The target is ribosome-binding factor A from Micrococcaceae, a bacterial protein that helps the small ribosomal subunit mature. The site spans exposed strands and their neighboring helices and loops, and the binder is a three-helix minibinder of 69 residues. Every structure and binding effect here is computed rather than measured.

Target sequence: MADSARAARLAKRVQVLMAQSLRTVIKDERIDNVTVTDARVTNDLQHATVYYTVFGEGEIKAEIAEMLAKRTGALRKELGRNLTIRLTPTLAFVADEIPESASLLNELLAKAKEKDAEVASLREGKTHAGDADPYKKDDEDEEA

Starting binder: SEEEERFLKEYNERMLELMLSNRPLSEEQKQEAREVFEEEVKKGNNSVKYYFKGLLKAHELVKKLIKQQ

The two are predicted to dock like this:
């Protein structure tokens, strides 16, 4: 039975290992625009989510997302070589945004507070926070 | 306001350290990048946009350092 402390320790390892492995597994200089910022692992240790930021404008964020998705298998294999557990968690990559404006800041600040509350709830055994990813508010209106 | 500015300062400082730790840099190279960041922030009298500009300038230096090894 996995617990939240083990998941947190594994998440930290995943974060460090993925930060180290991106540049060795991916031989594309665009990877230099990527910084791994966080990682999370489910309490059963089976699924890892790696958060990253991308420096640059234009299509670079989409290009990085596509490149990471394409190389996820290779990255997971590299992760497995460096972990001491029997099964390597699955990998998913989620782009974080850097708060460049007050409106985006307010969204990130609110999500950071929700994220802390969700972690506390998981320690109490509440595992199904049905909220969207901290960074994604897909239903927010985009009025011109 | 002051809370938002403190959060952004701390966020960008954390991002700087994550950016540095993600890459194979010596402690001297990390310190060089921190100085570039701090210099840019001082130009902007600690305004929020200069923390982000500082992060970008530090990132540009780091890319150059890695390319040189």
């Amino acid at each position: 039975m996995a617990d939240s402390a083990r998941a947190a320790r594994l998440a930290k390892r995943v974060q460090v290992l993925m930060a180290q492995s991106l540049r060795t597994v991916i031989k594309d200089e665009r990877i230099d625009n990527v910084t791994v910022t966080d990682a999370r692992v489910t309490n059963d240790l089976q699924h890892a989510t790696v958060y990253y930021t991308v420096f640059g404008e234009g299509e670079i964020k989409a290009e990085i997302a596509e490149m990471l998705a394409k190389r996820t298998g290779a990255l997971r294999k590299e992760l497995g070589r460096n972990l001491t557990i029997r099964l390597t968690p699955t990998l998913a990559f989620v782009a974080d945004e850097i708060p460049e404006s007050a409106s985006l800041l307010n969204e990130l600040l609110a999500k950071a507070k929700e994220k802390d509350a969700e972690v506390a709830s998981l320690r109490e055994g509440k595992t199904h926070a049905g909220d969207a990813d901290p960074y994604k508010k897909d239903d927010e209106d985009e009025e011109a | 306001s002051e809370e938002e500015e403190r959060f952004l300062k701390e966020y960008n400082e954390r991002m700087l350290e994550l950016m540095l730790s993600n890459r194979p840099l010596s402690e001297e190279q990390k310190q060089e990048a921190r100085e570039v960041f701090e210099e840019e922030v001082k130009k902007g009298n600690n305004s929020v946009k200069y923390y982000f500009k500082g992060l970008l300038k530090a990132h540009e230096l780091v890319k150059k350092l890695i390319k040189q090894q």

Each design mutates the incumbent, the best binder so far.

## Design 1

Q: Binder Arg14 grazes target Thr37, and Met15 packs against it. Binder Arg23 hydrogen-bonds to target Thr35 and the Asp32 and Val34 backbone, and Lys63 to target Asn33. Is R14L/M15L/R23K/K63R predicted to bind more tightly or more loosely?

A: Much more loosely. No reliable pose emerges, and no single mutation can be blamed.

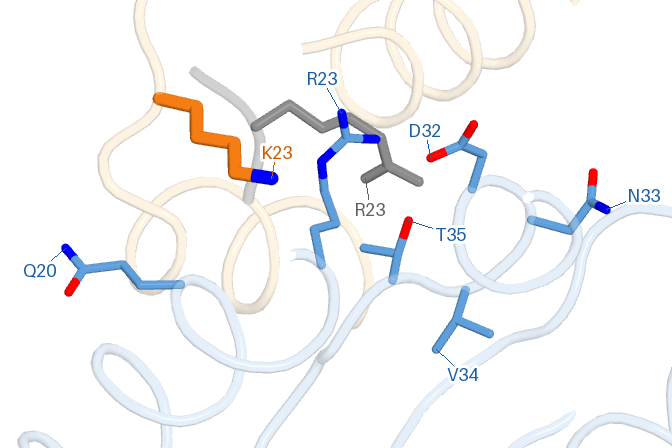
R23K overlaid on the earlier pose near target Asp32, Val34 and Thr35, with the old side chain gray, the new orange and target residues blue. These views use one predicted model apiece and draw its polar contacts as dashes; the discussion ignores those that don't recur across predictions.

## Design 2

Q: Binder Glu10 has no stable partner, while Phe52 rests on target Ile98 and Glu100. Does E10A/F52Y gain or lose predicted affinity?

A: It gains, becoming the incumbent. Tyr52 keeps both partners, Ala10 has none, and the binder shifts, with its Lys67 forming a salt bridge to target Glu29. Tyrosine's ring and hydroxyl may suit this partly greasy, partly charged patch, though its effect is not isolated.

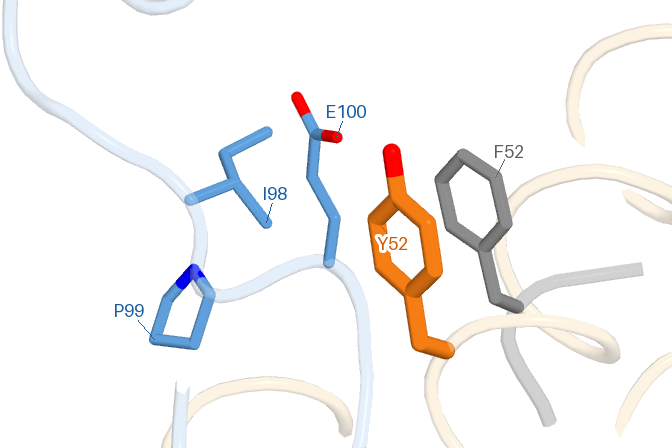
F52Y beside target Ile98, Pro99 and Glu100.

## Design 3

Q: Binder Glu4 now lacks a steady contact. Asn22 packs against target Ala19, Thr35 and Val36, hydrogen-bonding to the Val36 backbone. For E4K/N22D, is the prediction a gain, a loss or a wash?

A: A large loss. In a shifted pose, Lys4 reaches target Asn106 and Leu109, while Asp22 leaves the strand and pairs with target Arg23. Aspartate lacks the amide's hydrogen-bond donor, and its salt bridge apparently cannot compensate.

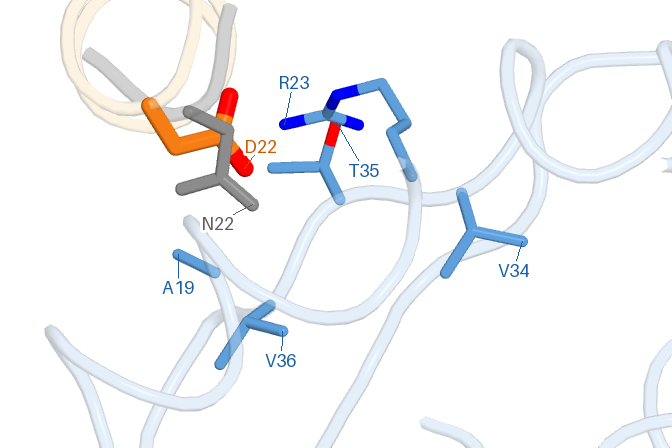
N22D among target Ala19, Arg23, Thr35 and Val36.

## Design 4

Q: Binder Tyr11 lies on target Ile98 and Pro99 and bonds to the Glu97 backbone. Met15 touches target Thr37 and Thr53, Glu28 has no partner, and Lys67 pairs with target Glu29. Is Y11R/M15L/E28K/K67R modelled as tighter or looser?

A: Looser. Arg11 keeps target Pro99 and forms a salt bridge with Asp96. Leu15 leaves target Thr37, touching Thr53, Phe55 and Ile98, while Lys28 and Arg67 find no partners. The new contacts may not repay those surrendered.

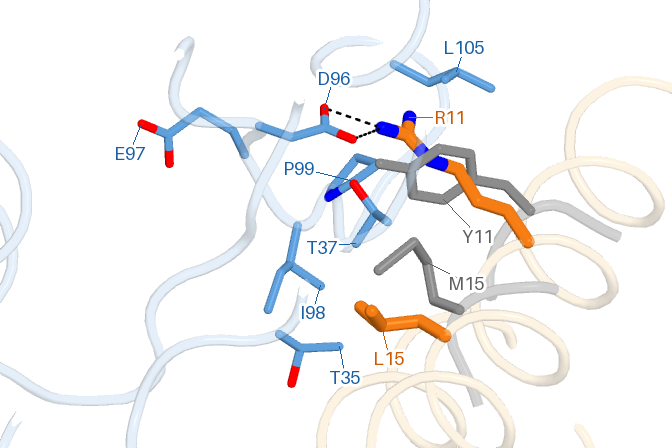
Y11R/M15L near target Thr37, Asp96, Ile98 and Pro99.

## Design 5

Q: Binder Ser21 makes no lasting contact, and Tyr52 covers target Ile98 and Glu100. Should we expect S21A/Y52H to gain or lose affinity?

A: It loses predicted affinity. The pose moves, Ala21 remains unengaged, and His52 only brushes target Ile98. The smaller, more polar ring probably covers this loop less well.

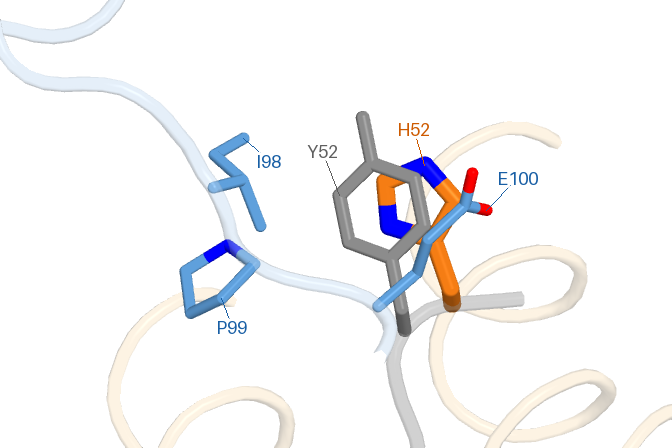
Y52H beside target Ile98, Pro99 and Glu100.

## Design 6

Q: Binder Asn22 bonds to the target's Val36 backbone, and Leu55 packs against target Phe55. A quick check on N22H/L55V: predicted gain, loss or wash?

A: A large loss. Val55 still meets target Phe55, but His22 has no steady partner, and the shifted binder loses its salt bridge to target Glu29. A rigid ring may be unable to reproduce the amide's bonding geometry.

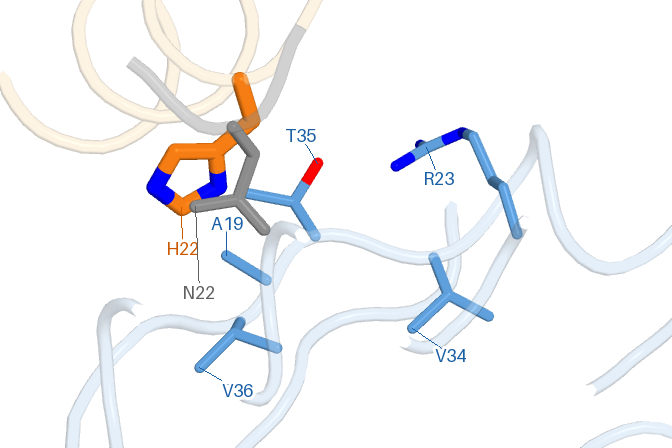
N22H near target Ala19, Thr35 and Val36.

## Design 7

Q: Binder Leu8 touches target Pro99 and Leu105, and Tyr11 the target's Glu97–Pro99 stretch. Asn22 bonds to target Val36, and Lys67 pairs with target Glu29. Is L8V/Y11H/N22L/K67D a tighter or looser binder in the prediction?

A: Far looser, without a dependable pose. Leucine's side chain cannot hydrogen-bond, and aspartate would put like charge near target Glu29. Either could contribute, as could the smaller residues at binder positions 8 and 11.

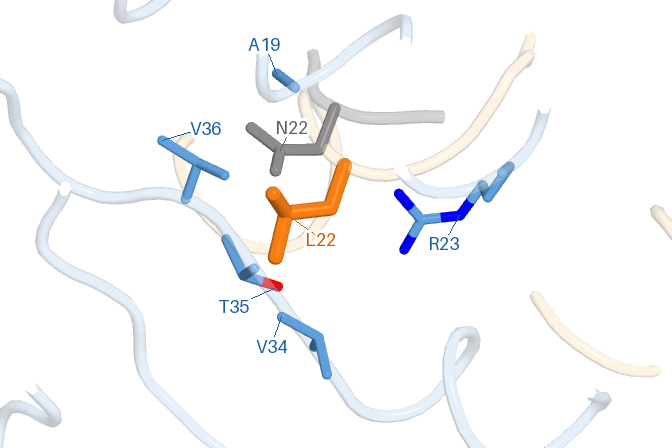
N22L overlaid on the earlier pose near target Ala19, Thr35 and Val36.

## Design 8

Q: Binder Asn12 grazes target Ile98, Leu18 rests on target Thr37, and Lys67 pairs with target Glu29. Binder Arg23 bonds to target Asp32, Val34 and Thr35, close to the target's own positively charged Arg23. Does computed affinity rise or fall with N12Y/L18S/R23Q/K67Y?

A: It falls steeply, and no convincing pose remains. Serine offers little packing surface and glutamine has less reach than arginine, but these possible causes cannot be separated.

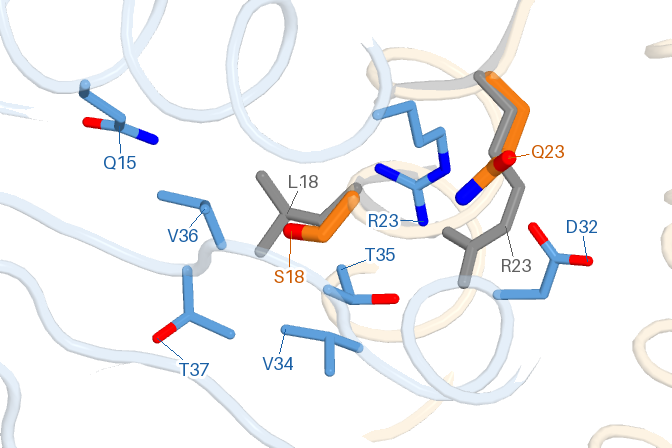
R23Q/L18S overlaid on the earlier pose near target Asp32, Val34, Thr35 and Thr37.

## Design 9

Q: Binder Glu4 is unengaged, Leu8 touches target Pro99 and Leu105, and Leu55 and Leu56 meet target Phe55. Is E4L/L8A/L55N/L56A a predicted gain, loss or wash?

A: A heavy loss. The binder moves, and of the mutated residues only Ala56 holds a contact, with target Phe55. Binder Met19 also loses that ring. Stripping out so much hydrophobic surface is the likely cause.

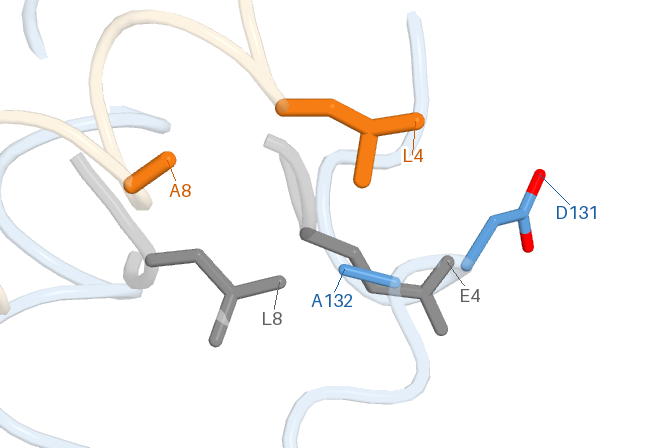
E4L/L8A near target Asp131 and Ala132, with the old binder overlaid on the new pose.

## Design 10

Q: Binder Glu4 has no steady partner, and Tyr11 packs on target Ile98 and Pro99 while bonding to the Glu97 backbone. Is E4K/Y11F expected to be tighter or looser?

A: Neither; predicted affinity about matches the incumbent, which stays. In a shifted pose, Phe11 keeps the packing without the hydrogen bond, Lys4 bonds to target Asn106, and the bridge to target Glu29 disappears. The hydroxyl seems dispensable, and tolerance of E4K points to N22D as the trouble in design 3.

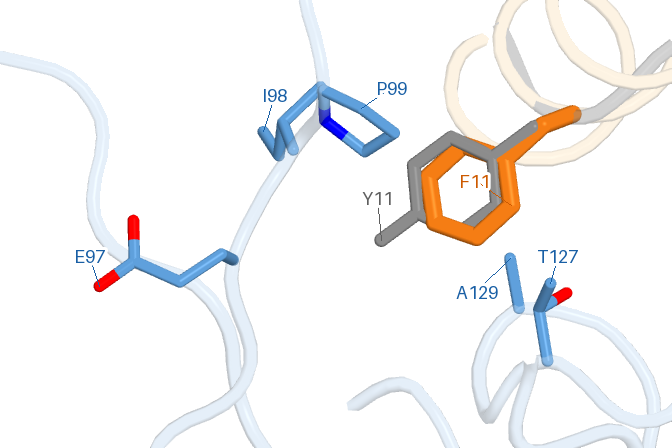
Y11F near target Glu97, Ile98 and Pro99, with the old binder overlaid on the new pose.

## Design 11

Q: Binder Arg23 bonds to target Asp32, Val34 and Thr35. His59 bonds to the target's Asp32 backbone and touches its Asn33 and Phe55. Does R23Q/H59W gain or lose modelled affinity?

A: It loses a great deal, leaving no trustworthy pose. Glutamine may again serve poorly at binder position 23, or bulky tryptophan may crowd the interface.

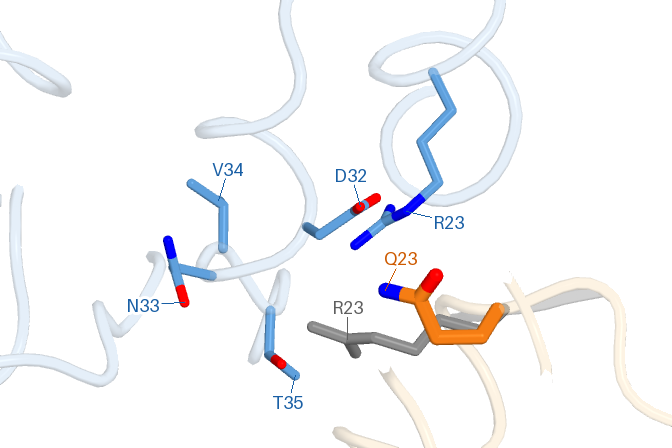
R23Q overlaid on the earlier pose near target Asp32, Val34 and Thr35.

## Design 12

Q: Binder Asn12 brushes target Ile98, Arg23 bonds to target Asp32, Val34 and Thr35, Leu56 meets target Phe55, and Ile66 is unengaged. What is predicted for N12Y/R23K/L56M/I66L: gain, loss or wash?

A: A gain, giving a new incumbent. Tyr12 packs on target Pro99 and bonds to its backbone, Met56 spans target Phe55 and Ile98, and Leu66 reaches target Asp32. Lys23 touches target Asp32 and keeps the Val34 backbone bond, without crowding target Arg23. Broader packing and less repulsion could both help. N12Y and R23K each appeared in an earlier losing design, so accompanying mutations matter.

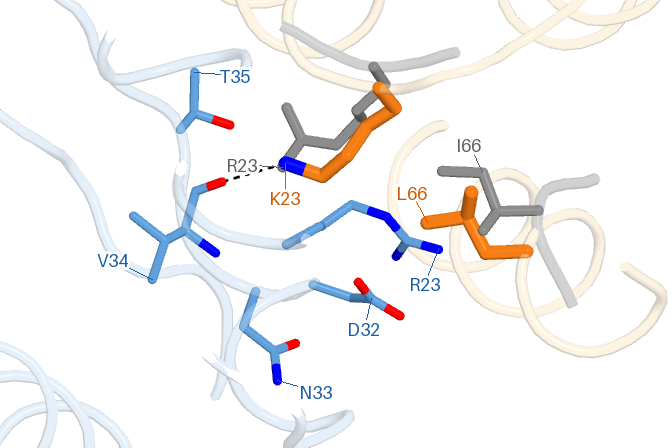
R23K/I66L near target Arg23, Asp32 and Val34.

## Design 13

Q: Binder Leu18 rests on target Thr37. Tyr52 covers target Ile98 and Glu100, here also hydrogen-bonding to Glu100. Is L18I/Y52Q computed to bind more tightly or more loosely?

A: More loosely. Ile18 only skims target Thr35, Val36 and Thr37, and Gln52 retains just its packing on target Glu100. Both positions seem to cover the target less well.

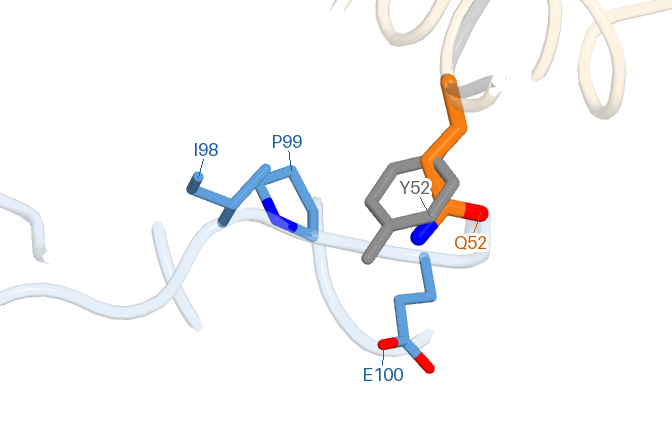
Y52Q beside target Ile98, Pro99 and Glu100.

## Design 14

Q: Binder Met15 touches target Thr37 and Thr53, while Asn22 packs on target Thr35 and Val36 and bonds to the Val36 backbone. Does M15I/N22Q gain or lose predicted affinity?

A: It gains and takes over as incumbent. Ile15 connects target Thr37 and Phe55, and Gln22 keeps the strand contacts while reaching target Ala19. Binder Tyr12 also picks up target Ile98. Unlike aspartate, histidine and leucine, glutamine preserves the amide, which plausibly matters, though credit is shared with M15I.

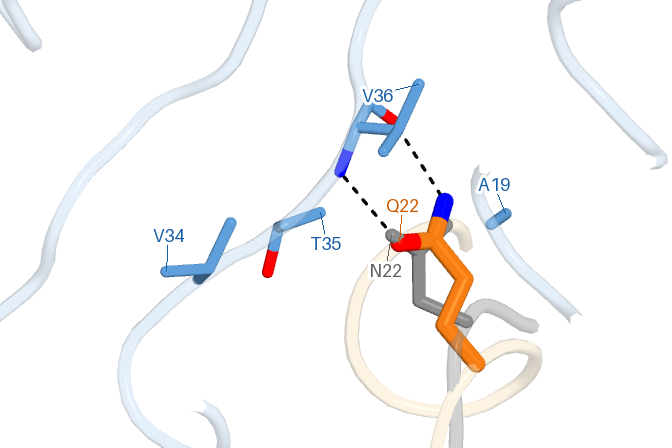
N22Q among target Ala19, Thr35 and Val36.

## Design 15

Q: Binder Leu8 now touches target Ser101 and Ala102, Arg14 bonds to the target's Thr37 backbone, and Leu18 packs on that residue. Lys23 meets target Asp32 and Val34. Is L8G/R14E/L18M/K23R a modelled gain, loss or wash?

A: A loss. Gly8 and Glu14 disengage, while Met18 keeps target Thr37. Binder Arg23 recovers its old hydrogen bonds but again approaches target Arg23. Lost contacts, repulsion and glycine's tendency to weaken helices may all contribute.

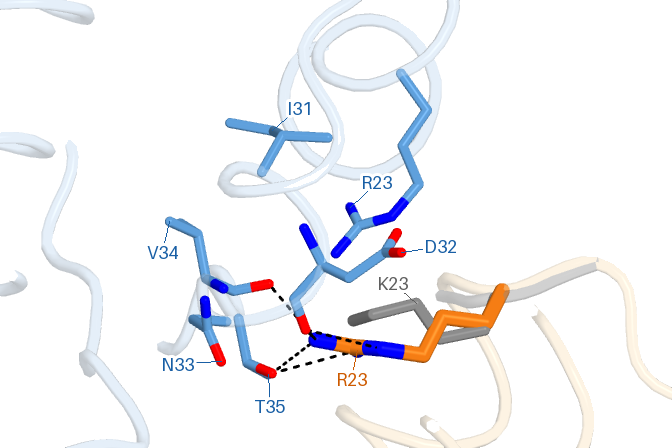
K23R near target Arg23, Asp32, Val34 and Thr35.

## Design 16

Q: Binder Glu4 now hydrogen-bonds to target Asn106, and Tyr11 rests on target Pro99. Is E4D/Y11E predicted to be tighter or looser?

A: Neither, so the incumbent stands. Asp4 only grazes target Asn106, and Glu11 has no stable partner. Binder Tyr12 may now cover this loop well enough to make the neighboring ring expendable.

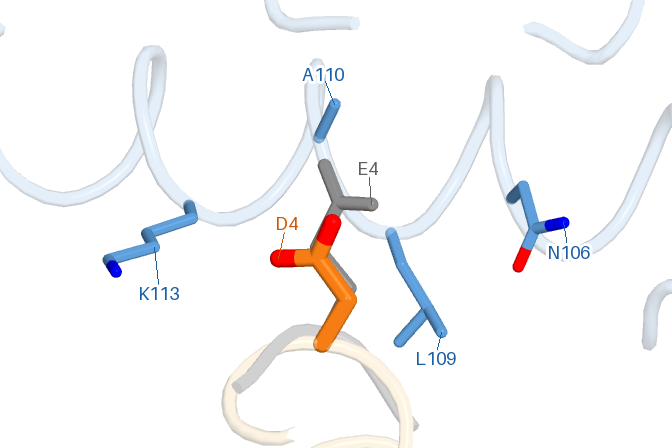
E4D near target Asn106 and Leu109, with the old binder overlaid on the new pose.

## Design 17

Q: Binder Glu5 has no steady contact, and Met56 spans target Phe55 and Ile98. Does E5W/M56T gain or lose computed affinity?

A: Neither; it is roughly conserved, and the incumbent stays. Trp5 and Thr56 find no lasting partners, and binder Ile15 loses target Phe55. The contacts do not explain why this costs so little.

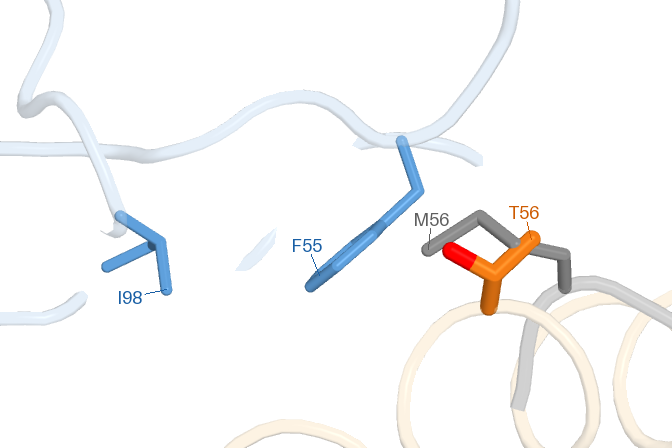
M56T near target Phe55 and Ile98.

## What the target favors

Design 14 is the best overall and is predicted to bind far better than the start. It carries E10A/N12Y/M15I/N22Q/R23K/F52Y/L56M/I66L.

Final binder: SEEEERFLKAYYERILELMLSQKPLSEEQKQEAREVFEEEVKKGNNSVKYYYKGLMKAHELVKKLLKQQ

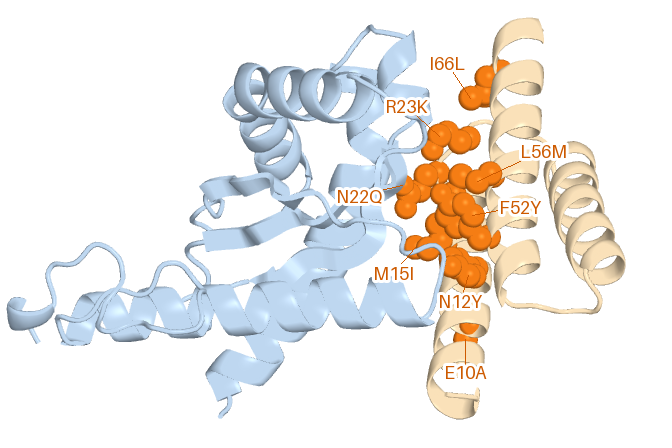
The final complex, with the target pale blue, the binder pale orange and side chains changed from the start as orange spheres.

The predictions favor hydrogen bonds to the target's exposed backbone, flanked by hydrophobic packing. Binder position 22 suits an amide directed at target Val36, and position 23 a long, positive side chain near target Asp32 and Val34, with lysine in the best design. Binder His59 and Lys63 add hydrogen bonds to target Asn33.

Binder Ile15, Leu18, Met19 and Leu55 supply nonpolar cover for target Thr37 and Phe55. Tyrosines at binder positions 12 and 52 suit the target loop around Ile98 and Pro99, with binder Leu8 packing just beyond. Binder positions 4, 5, 11 and 56 tolerate some changes.

The predictions disfavor designs that lose the amide at binder position 22, put glutamine at 23, shrink Leu8 or Leu55, or replace Leu18 or Tyr52. Because every design combines mutations, each preference remains an inference.